Interviewer: The target is a histidine phosphatase family protein from a Saprospiraceae bacterium.

Target sequence: MQKLIFVVRHAKSSWESPLKDLDRPLNDRGIRTAPIMAALFKDLILGPTLVISSPANRAFSTAKVFHAECQLEEPIKVVNDLYFGDEESYLESIRKVADKFRTVALFGHNPKVEDFSARVVNGYTGNVPTCAIMSFISEVNEWKEVDWSTIQYNKHYFPKELE

Starting binder: SSSFSVSFKLFMLFMEYILIQSIIQFKYLFLKVFGKNNDDDDDDDDDDIDELEDELEDAYDKATHRFQKRLKEYVKELLQ

Modelled complex:
């Protein structure tokens, strides 16, 4: 069974105030870019979709835009280790997805998004810009069967390449 | 465990924390100096500033991740 996996780096964030890192919001460019990428994402998803987000304001704010654009019924799931962990934490979150979902989207941070991509594509060295959508597929019957060997890179969507 | 090794790792963690705080302060001051725009320059000159902001955000994210990883490794060593 083909399952769709999207790993999204949060939209551009603000440095205008000395806030705690978790609390930093999107900046004006992030606010403009996120809806554009969300409209694209809406055309990419298939079937029931779960959105998982880091607790960081910039990641959750990006996820909310995508979630609302796709009119998803399932609430956004917050997973702390998308912020505090590494790329293995992203895989573990994918493996815990309920089998009623065909698509999962994880909203998180570099370098973890880049490291996730590098584990799937041996030798991947590309930068993953803010609000990039990294698209993967996995041919498994159940989400718990997803592993590094079952994930295949599909495509990337970068905001600057859509201009 | 060796007290020299523990002291060195604490020093490295402190230095990385200082680096992260310096990146935050530099980006904050940079935006105050260069990010406050009037309207007489349209968006064309802002592309260089945006690229620098992207590089700083990427550097901050990577430094923060490295710090968190080293902190976890240090805590594991202390508990072993």
């Amino acid at each position: 069974m083909q399952k769709l996996i999207f790993v999204v780096r949060h939209a551009k964030s603000s440095w205008e105030s000395p806030l705690k890192d978790l609390d930093r919001p999107l900046n004006d460019r992030g606010i403009r870019t996120a809806p554009i990428m969300a409209a694209l994402f809406k055309d990419l998803i298939l079937g029931p979709t779960l959105v998982i987000s880091s607790p960081a304001n910039r990641a959750f704010s990006t996820a909310k835009v995508f979630h609302a654009e796709c009119q998803l019924e399932e609430p956004i799931k917050v997973v702390n280790d998308l912020y505090f962990g590494d790329e293995e934490s992203y895989l573990e979150s994918i493996r815990k997805v309920a089998d009623k979902f065909r698509t999962v989207a994880l909203f998180g941070h570099n370098p973890k998004v880049e490291d996730f991509s590098a584990r799937v594509v041996n030798g991947y060295t590309g930068n993953v810009p803010t609000c990039a959508i990294m698209s993967f597929i996995s041919e498994v019957n159940e989400w718990k069967e997803v592993d590094w060997s079952t994930i295949q890179y599909n495509k990337h969507y970068f905001p600057k390449e859509l201009e | 465990s060796s007290s020299f090794s523990v002291s060195f790792k604490l020093f490295m963690l402190f230095m990385e924390y200082i680096l992260i705080q310096s990146i935050i302060q530099f980006k904050y001051l940079f935006l105050k100096v260069f990010g406050k725009n009037n309207d007489d320059d349209d968006d064309d000159d802002d592309d260089d500033i945006d690229e620098l902001e992207d590089e700083l955000e990427d550097a901050y994210d990577k430094a923060t991740h490295r710090f968190q990883k080293r902190l976890k490794e240090y805590v594991k060593e202390l508990l072993q």

All structures and binding effects here are computed predictions, not measurements.

The first mutant is Gly35Arg, in binder helix 1. What happens?

Designer: Gly35 has no steady target contact. Predicted binding is stronger with arginine, and this becomes the incumbent. Arg35 lies near the target's like-charged Arg29, which does not explain the gain. The effect may be indirect: binder Gln68 gains hydrogen bonds to target Lys112 and the Tyr83 backbone, although binder Ile24 and Lys27 leave target Trp15.

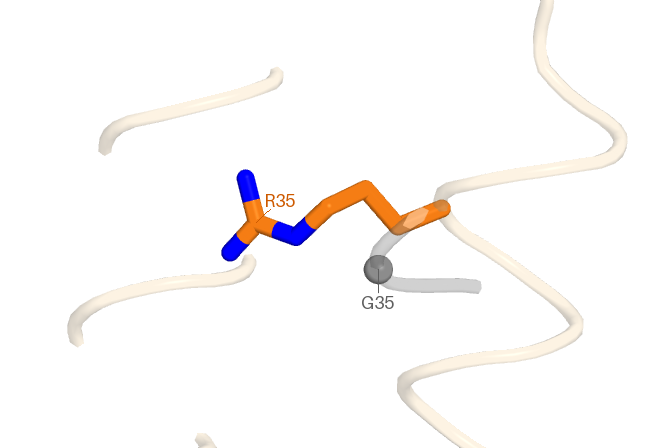
Gly35Arg, old binder overlaid on the new pose, with the old side chain gray and the new orange; target residues, otherwise blue, are too distant to draw. The close-ups each come from a single predicted structure, whose polar contacts are dashed; the text goes by what most predictions agree on, which may be fewer bonds.

Interviewer: What about Lys72Arg, in helix 2?

Designer: Lys72 hydrogen-bonds to the backbone of target Phe84. The mutant ranks about the same, so lysine stays. Arginine keeps that bond and rests against target Gly85, suggesting either donor serves.

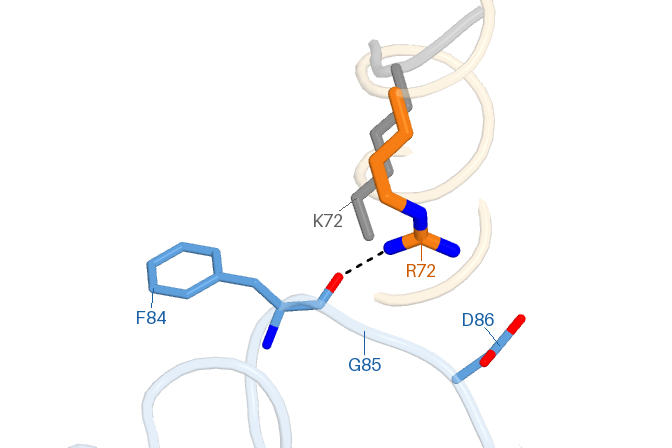
Lys72Arg with target Phe84, Gly85 and Asp86.

Interviewer: And His65Arg, on the same helix?

Designer: His65 nestles against target Asp86, Pro111 and Lys112. The modelled interaction gets weaker, and histidine is retained. Arginine keeps Pro111 and forms a salt bridge to target Asp115, but loses the other packing, while contacts shift elsewhere. The compact ring probably fits better.

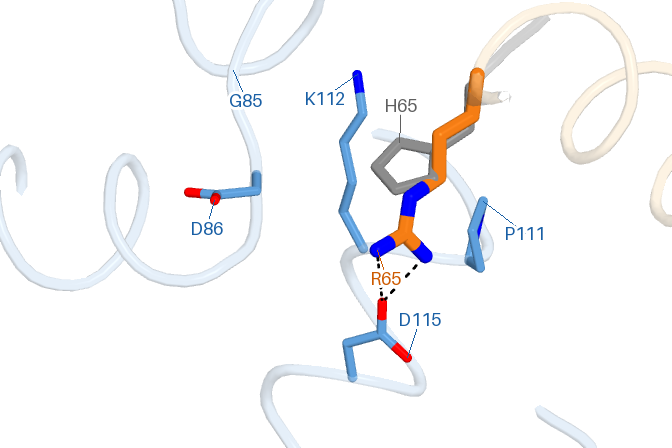
His65Arg with target Asp86, Pro111, Lys112 and Asp115.

Interviewer: How does Leu29Asn/Gln68Phe fare?

Designer: Leu29, in helix 1, has no lasting contact; Gln68, in helix 2, touches target Phe84 and hydrogen-bonds to Lys112 and the Tyr83 backbone. This is a better predicted binder, and both mutations carry forward. Phe68 lies against target Tyr83 and Phe84, while Asn29 grazes target Trp15. Binder Gln25 and His65 gain hydrogen bonds to the target's Trp15 backbone and Lys112, respectively. Aromatic packing is a plausible reason, but neither mutation is tested alone.

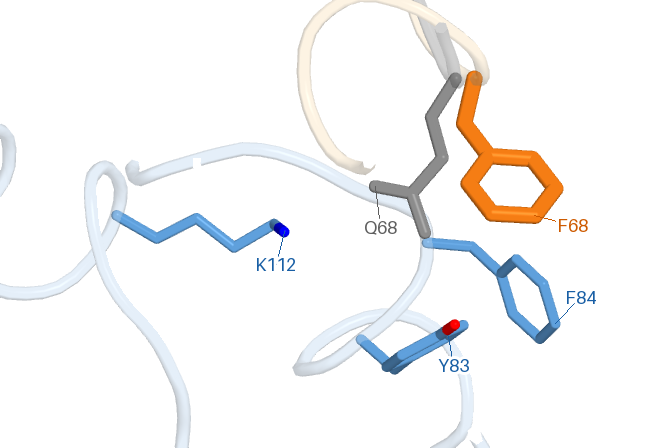
Gln68Phe with target Tyr83, Phe84 and Lys112.

Interviewer: What does Glu57Asn/Asp61Thr do in helix 2?

Designer: Glu57 hydrogen-bonds to target Ser13, including its backbone. Asp61 forms salt bridges with target Arg9, Arg24 and Arg58 and a hydrogen bond with His10. Predicted binding is far weaker, so the incumbent stands. No reliable pose emerges. Removing acids from such a basic pocket is probably costly, though the blame cannot be divided.

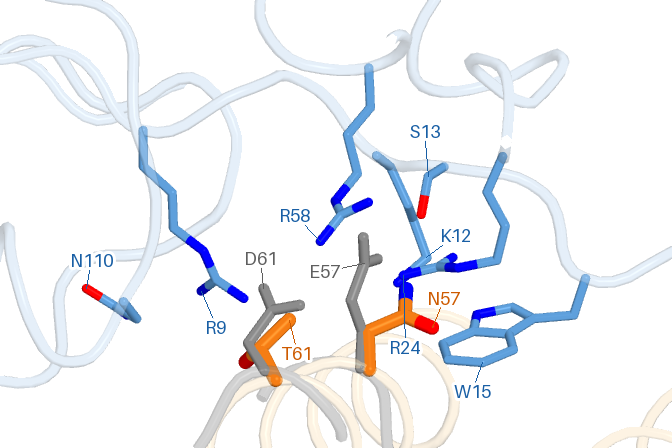
Glu57Asn/Asp61Thr overlaid on the earlier pose, with target Arg9, Ser13, Arg24 and Arg58.

Interviewer: And Gln25Tyr/Glu51Trp, one in each helix?

Designer: Gln25 touches target Trp15 and hydrogen-bonds to its backbone; Glu51 only brushes target Lys160. The pair ranks far worse and is dropped. Neither new ring finds a steady partner. Binder Lys32, Glu57 and Asp58 also lose bonds to target Glu16, the Ser13 backbone and Asn110, respectively. The added bulk may unsettle the binder's seating, through either mutation or both.

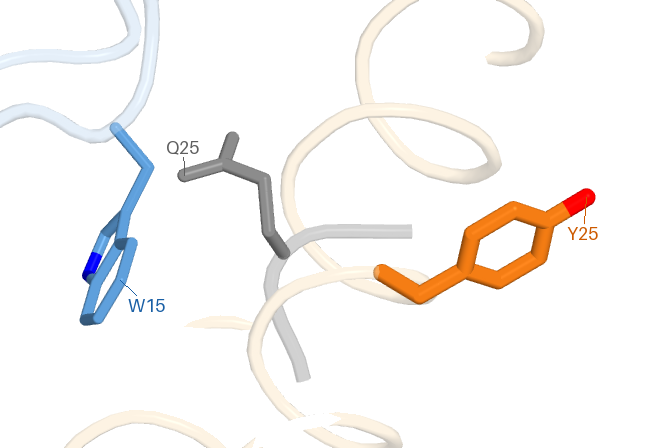
Gln25Tyr with target Trp15.

Interviewer: What happens with Glu57Gln/Asp58Tyr?

Designer: Glu57 holds target Ser13, while its neighbour Asp58 pairs with target Arg9 and hydrogen-bonds to Asn110, near the like-charged Glu114. This is a much poorer predicted binder, and it is not kept. Its placement is too uncertain to assign contacts, but lost negative charge is a likely cause.

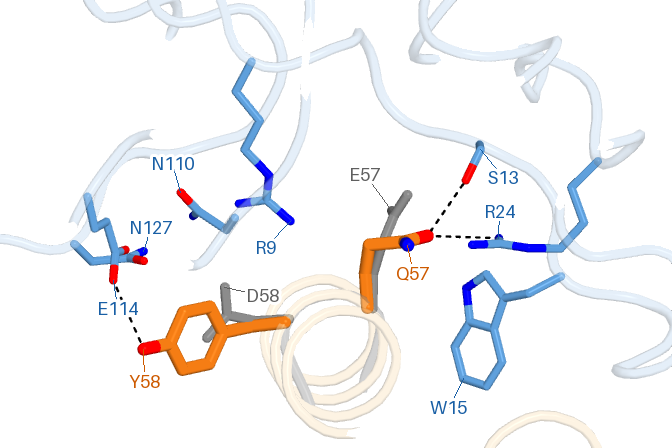
Glu57Gln/Asp58Tyr with target Arg9, Ser13, Asn110 and Glu114.

Interviewer: And Glu57Lys/Asp58Phe?

Designer: The same bonds to target Ser13, Arg9 and Asn110 are at stake. The modelled interaction gets far weaker, so both acids stay. Again there is no dependable pose. A positive charge and a hydrophobic ring presumably suit this basic site poorly, though their separate effects are unknown.

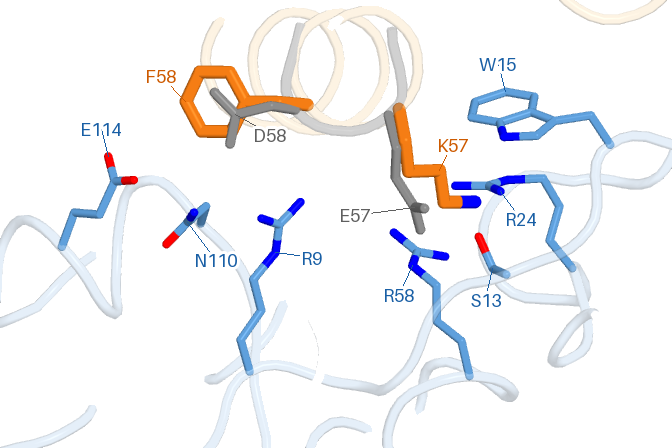
Glu57Lys/Asp58Phe overlaid on the earlier pose, with target Arg9, Ser13, Arg24 and Asn110.

Interviewer: How about Asp54Glu, a turn earlier in helix 2?

Designer: Asp54 forms salt bridges with target Lys12 and Lys160. Predicted binding is essentially unchanged, and aspartate remains. Glutamate pairs with target Arg9 and Lys12, touches Pro129 and hydrogen-bonds to Thr130. It seems to trade one workable arrangement for another; extra contacts need not bring a gain.

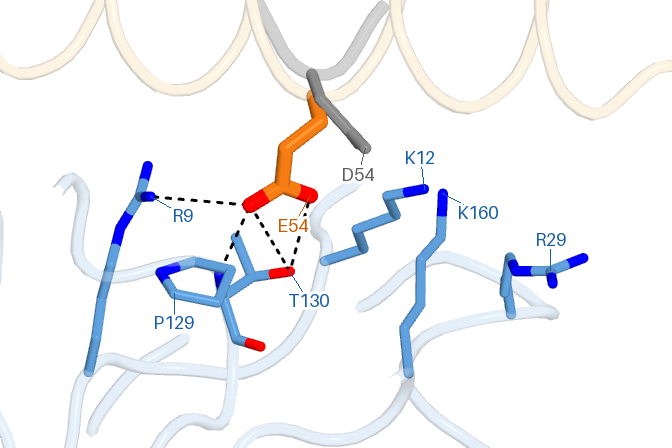
Asp54Glu with target Arg9, Lys12, Pro129, Thr130 and Lys160.

Interviewer: What does Glu51Gln do?

Designer: Glu51 makes only glancing contact with target Lys160. The mutant ranks about level with the incumbent, which stays. Gln51 has no steady partner, so this peripheral charge appears to matter little.

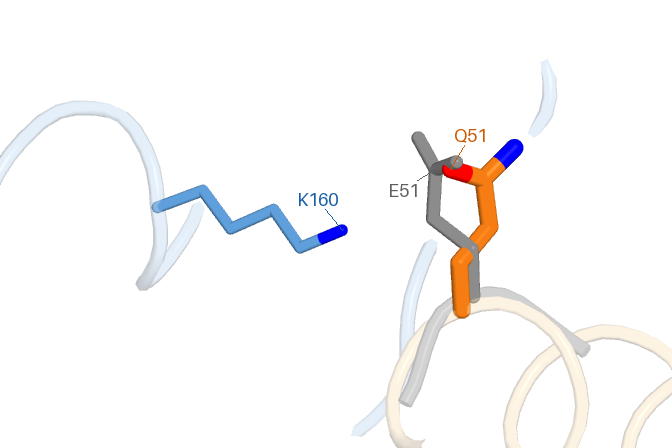
Glu51Gln with target Lys160.

Interviewer: And Lys72Arg, now on the current incumbent?

Designer: Lys72 still bonds to the backbone of target Phe84. The modelled interaction hardly changes, so lysine is kept. Arginine makes the same bond, which probably explains the tie.

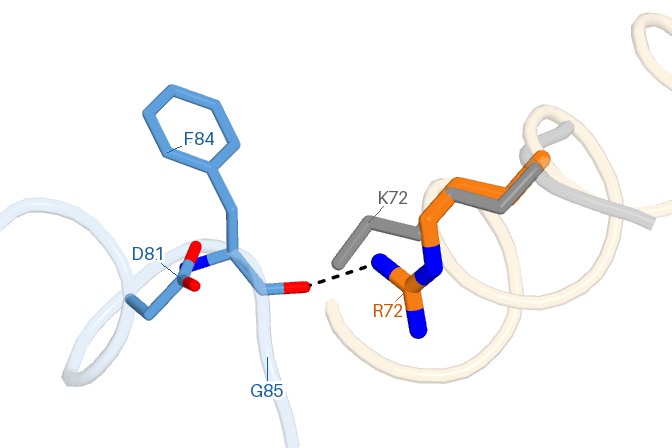
Lys72Arg with target Asp81, Phe84 and Gly85.

Interviewer: What about Asp54Leu?

Designer: This replaces the acid paired with target Lys12 and Lys160. It ranks worse and is set aside. Leucine touches target Pro129 but cannot form salt bridges, and binder His65 loses its hydrogen bond to target Lys112. Since glutamate is tolerated, charge seems more important here than exact length.

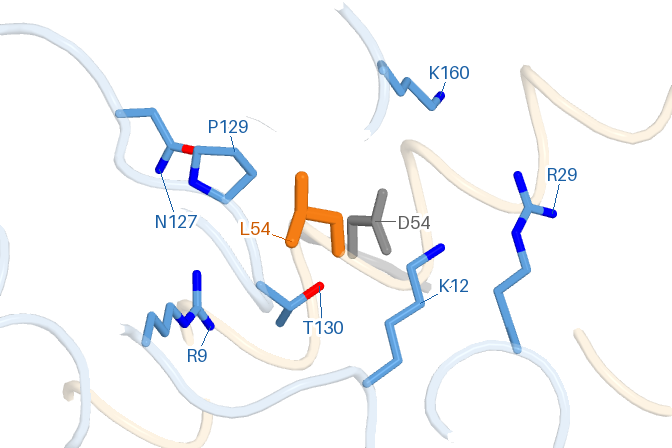
Asp54Leu with target Lys12, Pro129 and Lys160.

Interviewer: How does Tyr28Phe fare, in helix 1?

Designer: Tyr28 leans on target Trp15. Predicted binding holds about steady, and tyrosine stays. Phenylalanine preserves the packing, although binder Gln25 loses its bond to the Trp15 backbone. In this design, the ring appears sufficient without the hydroxyl.

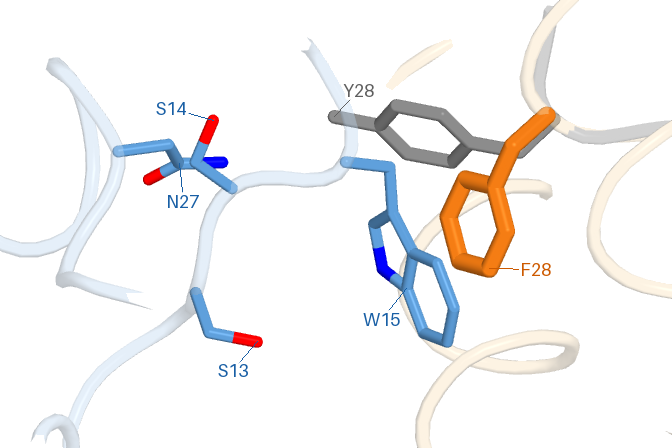
Tyr28Phe with target Ser13, Ser14, Trp15 and Asn27.

Interviewer: And His65Asn?

Designer: His65 sits against target Asp86, Pro111 and Lys112, hydrogen-bonding to the last. The mutant is a poorer predicted binder and is discarded. Asparagine retains only Pro111. As with arginine, losing the ring's broader fit is the likely cost.

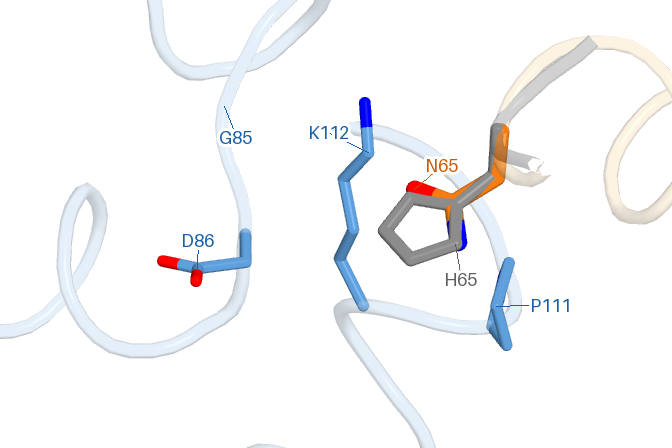
His65Asn with target Gly85, Asp86, Pro111 and Lys112.

Interviewer: What happens with Asp61Tyr?

Designer: Asp61 engages target Arg9, Arg24, Arg58 and His10. This mutant ranks far worse, leaving the incumbent in place. No trustworthy pose is found. The single mutation shows that position 61 matters in its own right, probably because a bulky neutral ring cannot replace a small acid among arginines.

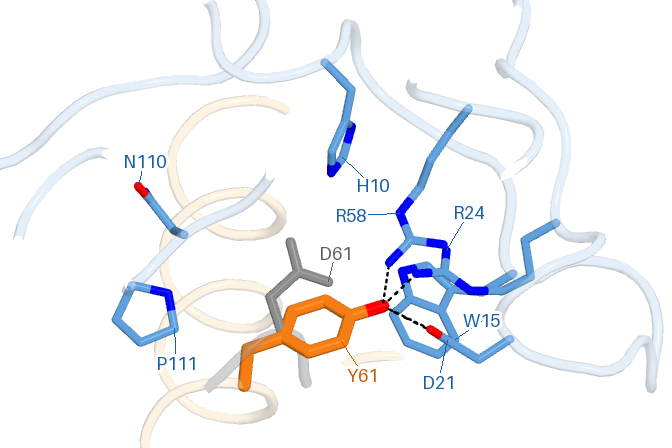
Asp61Tyr with target His10, Arg24 and Arg58.

Interviewer: And Tyr60Gly, next to it?

Designer: Tyr60 rests against target Trp15 and Asp21. The modelled interaction gets stronger, making this the incumbent. Glycine scarcely reaches Trp15, but binder Gln25 now meets target Pro18, and binder Tyr28 meets target Ser14 and Glu16. Binder Asp58 no longer sits near target Glu114, though it and Gln25 lose hydrogen bonds. Removing the ring may let helix 1 settle along the target's Trp15 loop.

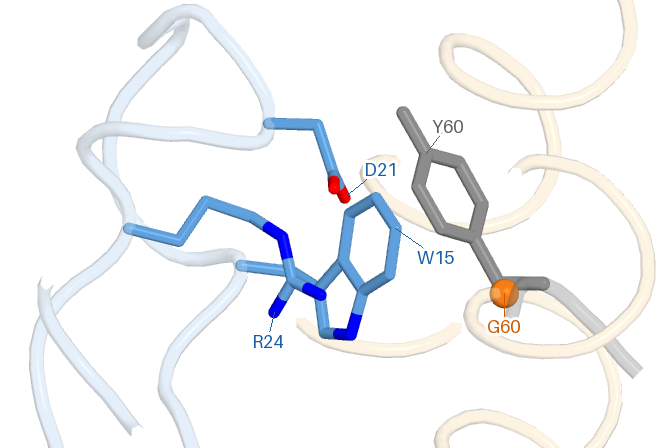
Tyr60Gly with target Trp15, Asp21 and Arg24.

Interviewer: Which design is best overall?

Designer: The one carrying Leu29Asn/Gly35Arg/Tyr60Gly/Gln68Phe. It ranks far better than the start, and its interface is confidently predicted.

Final binder: SSSFSVSFKLFMLFMEYILIQSIIQFKYNFLKVFRKNNDDDDDDDDDDIDELEDELEDAGDKATHRFFKRLKEYVKELLQ

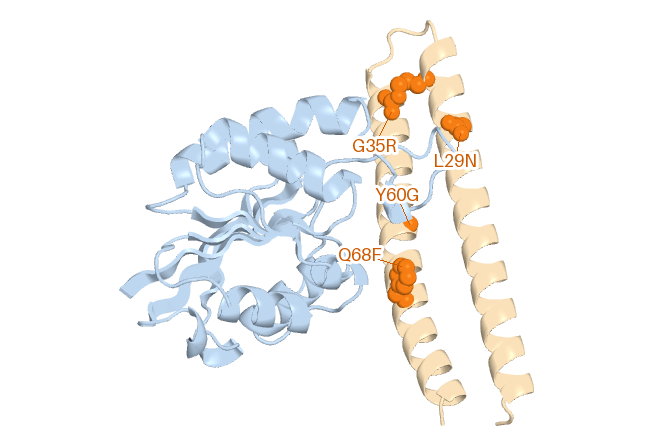
The final complex, target pale blue and binder pale orange, with side chains that differ from the start as orange spheres.

Interviewer: What does this target want from a binder?

Designer: The predictions favor an acidic helix facing the target's basic pocket. Binder Asp61 pairs with target Arg9 and Arg58, and position 54 takes either acid. Binder Glu57 and Asp58 engage target Ser13 and Arg9 and look important, though neither is mutated alone.

Further along the binder, they favor histidine at 65, lysine or arginine at 72, and probably an aromatic at 68 against target Tyr83 and Phe84. Helix 1 covers the target's Trp15 loop with Gln25, Asn29 and a ring at 28. Glycine is preferred to tyrosine at 60, and arginine to glycine at 35, the latter without a clear contact explanation.

They disfavor stripping the central acids, replacing His65 with arginine or asparagine, and putting bulky aromatics at 25 and 51 together.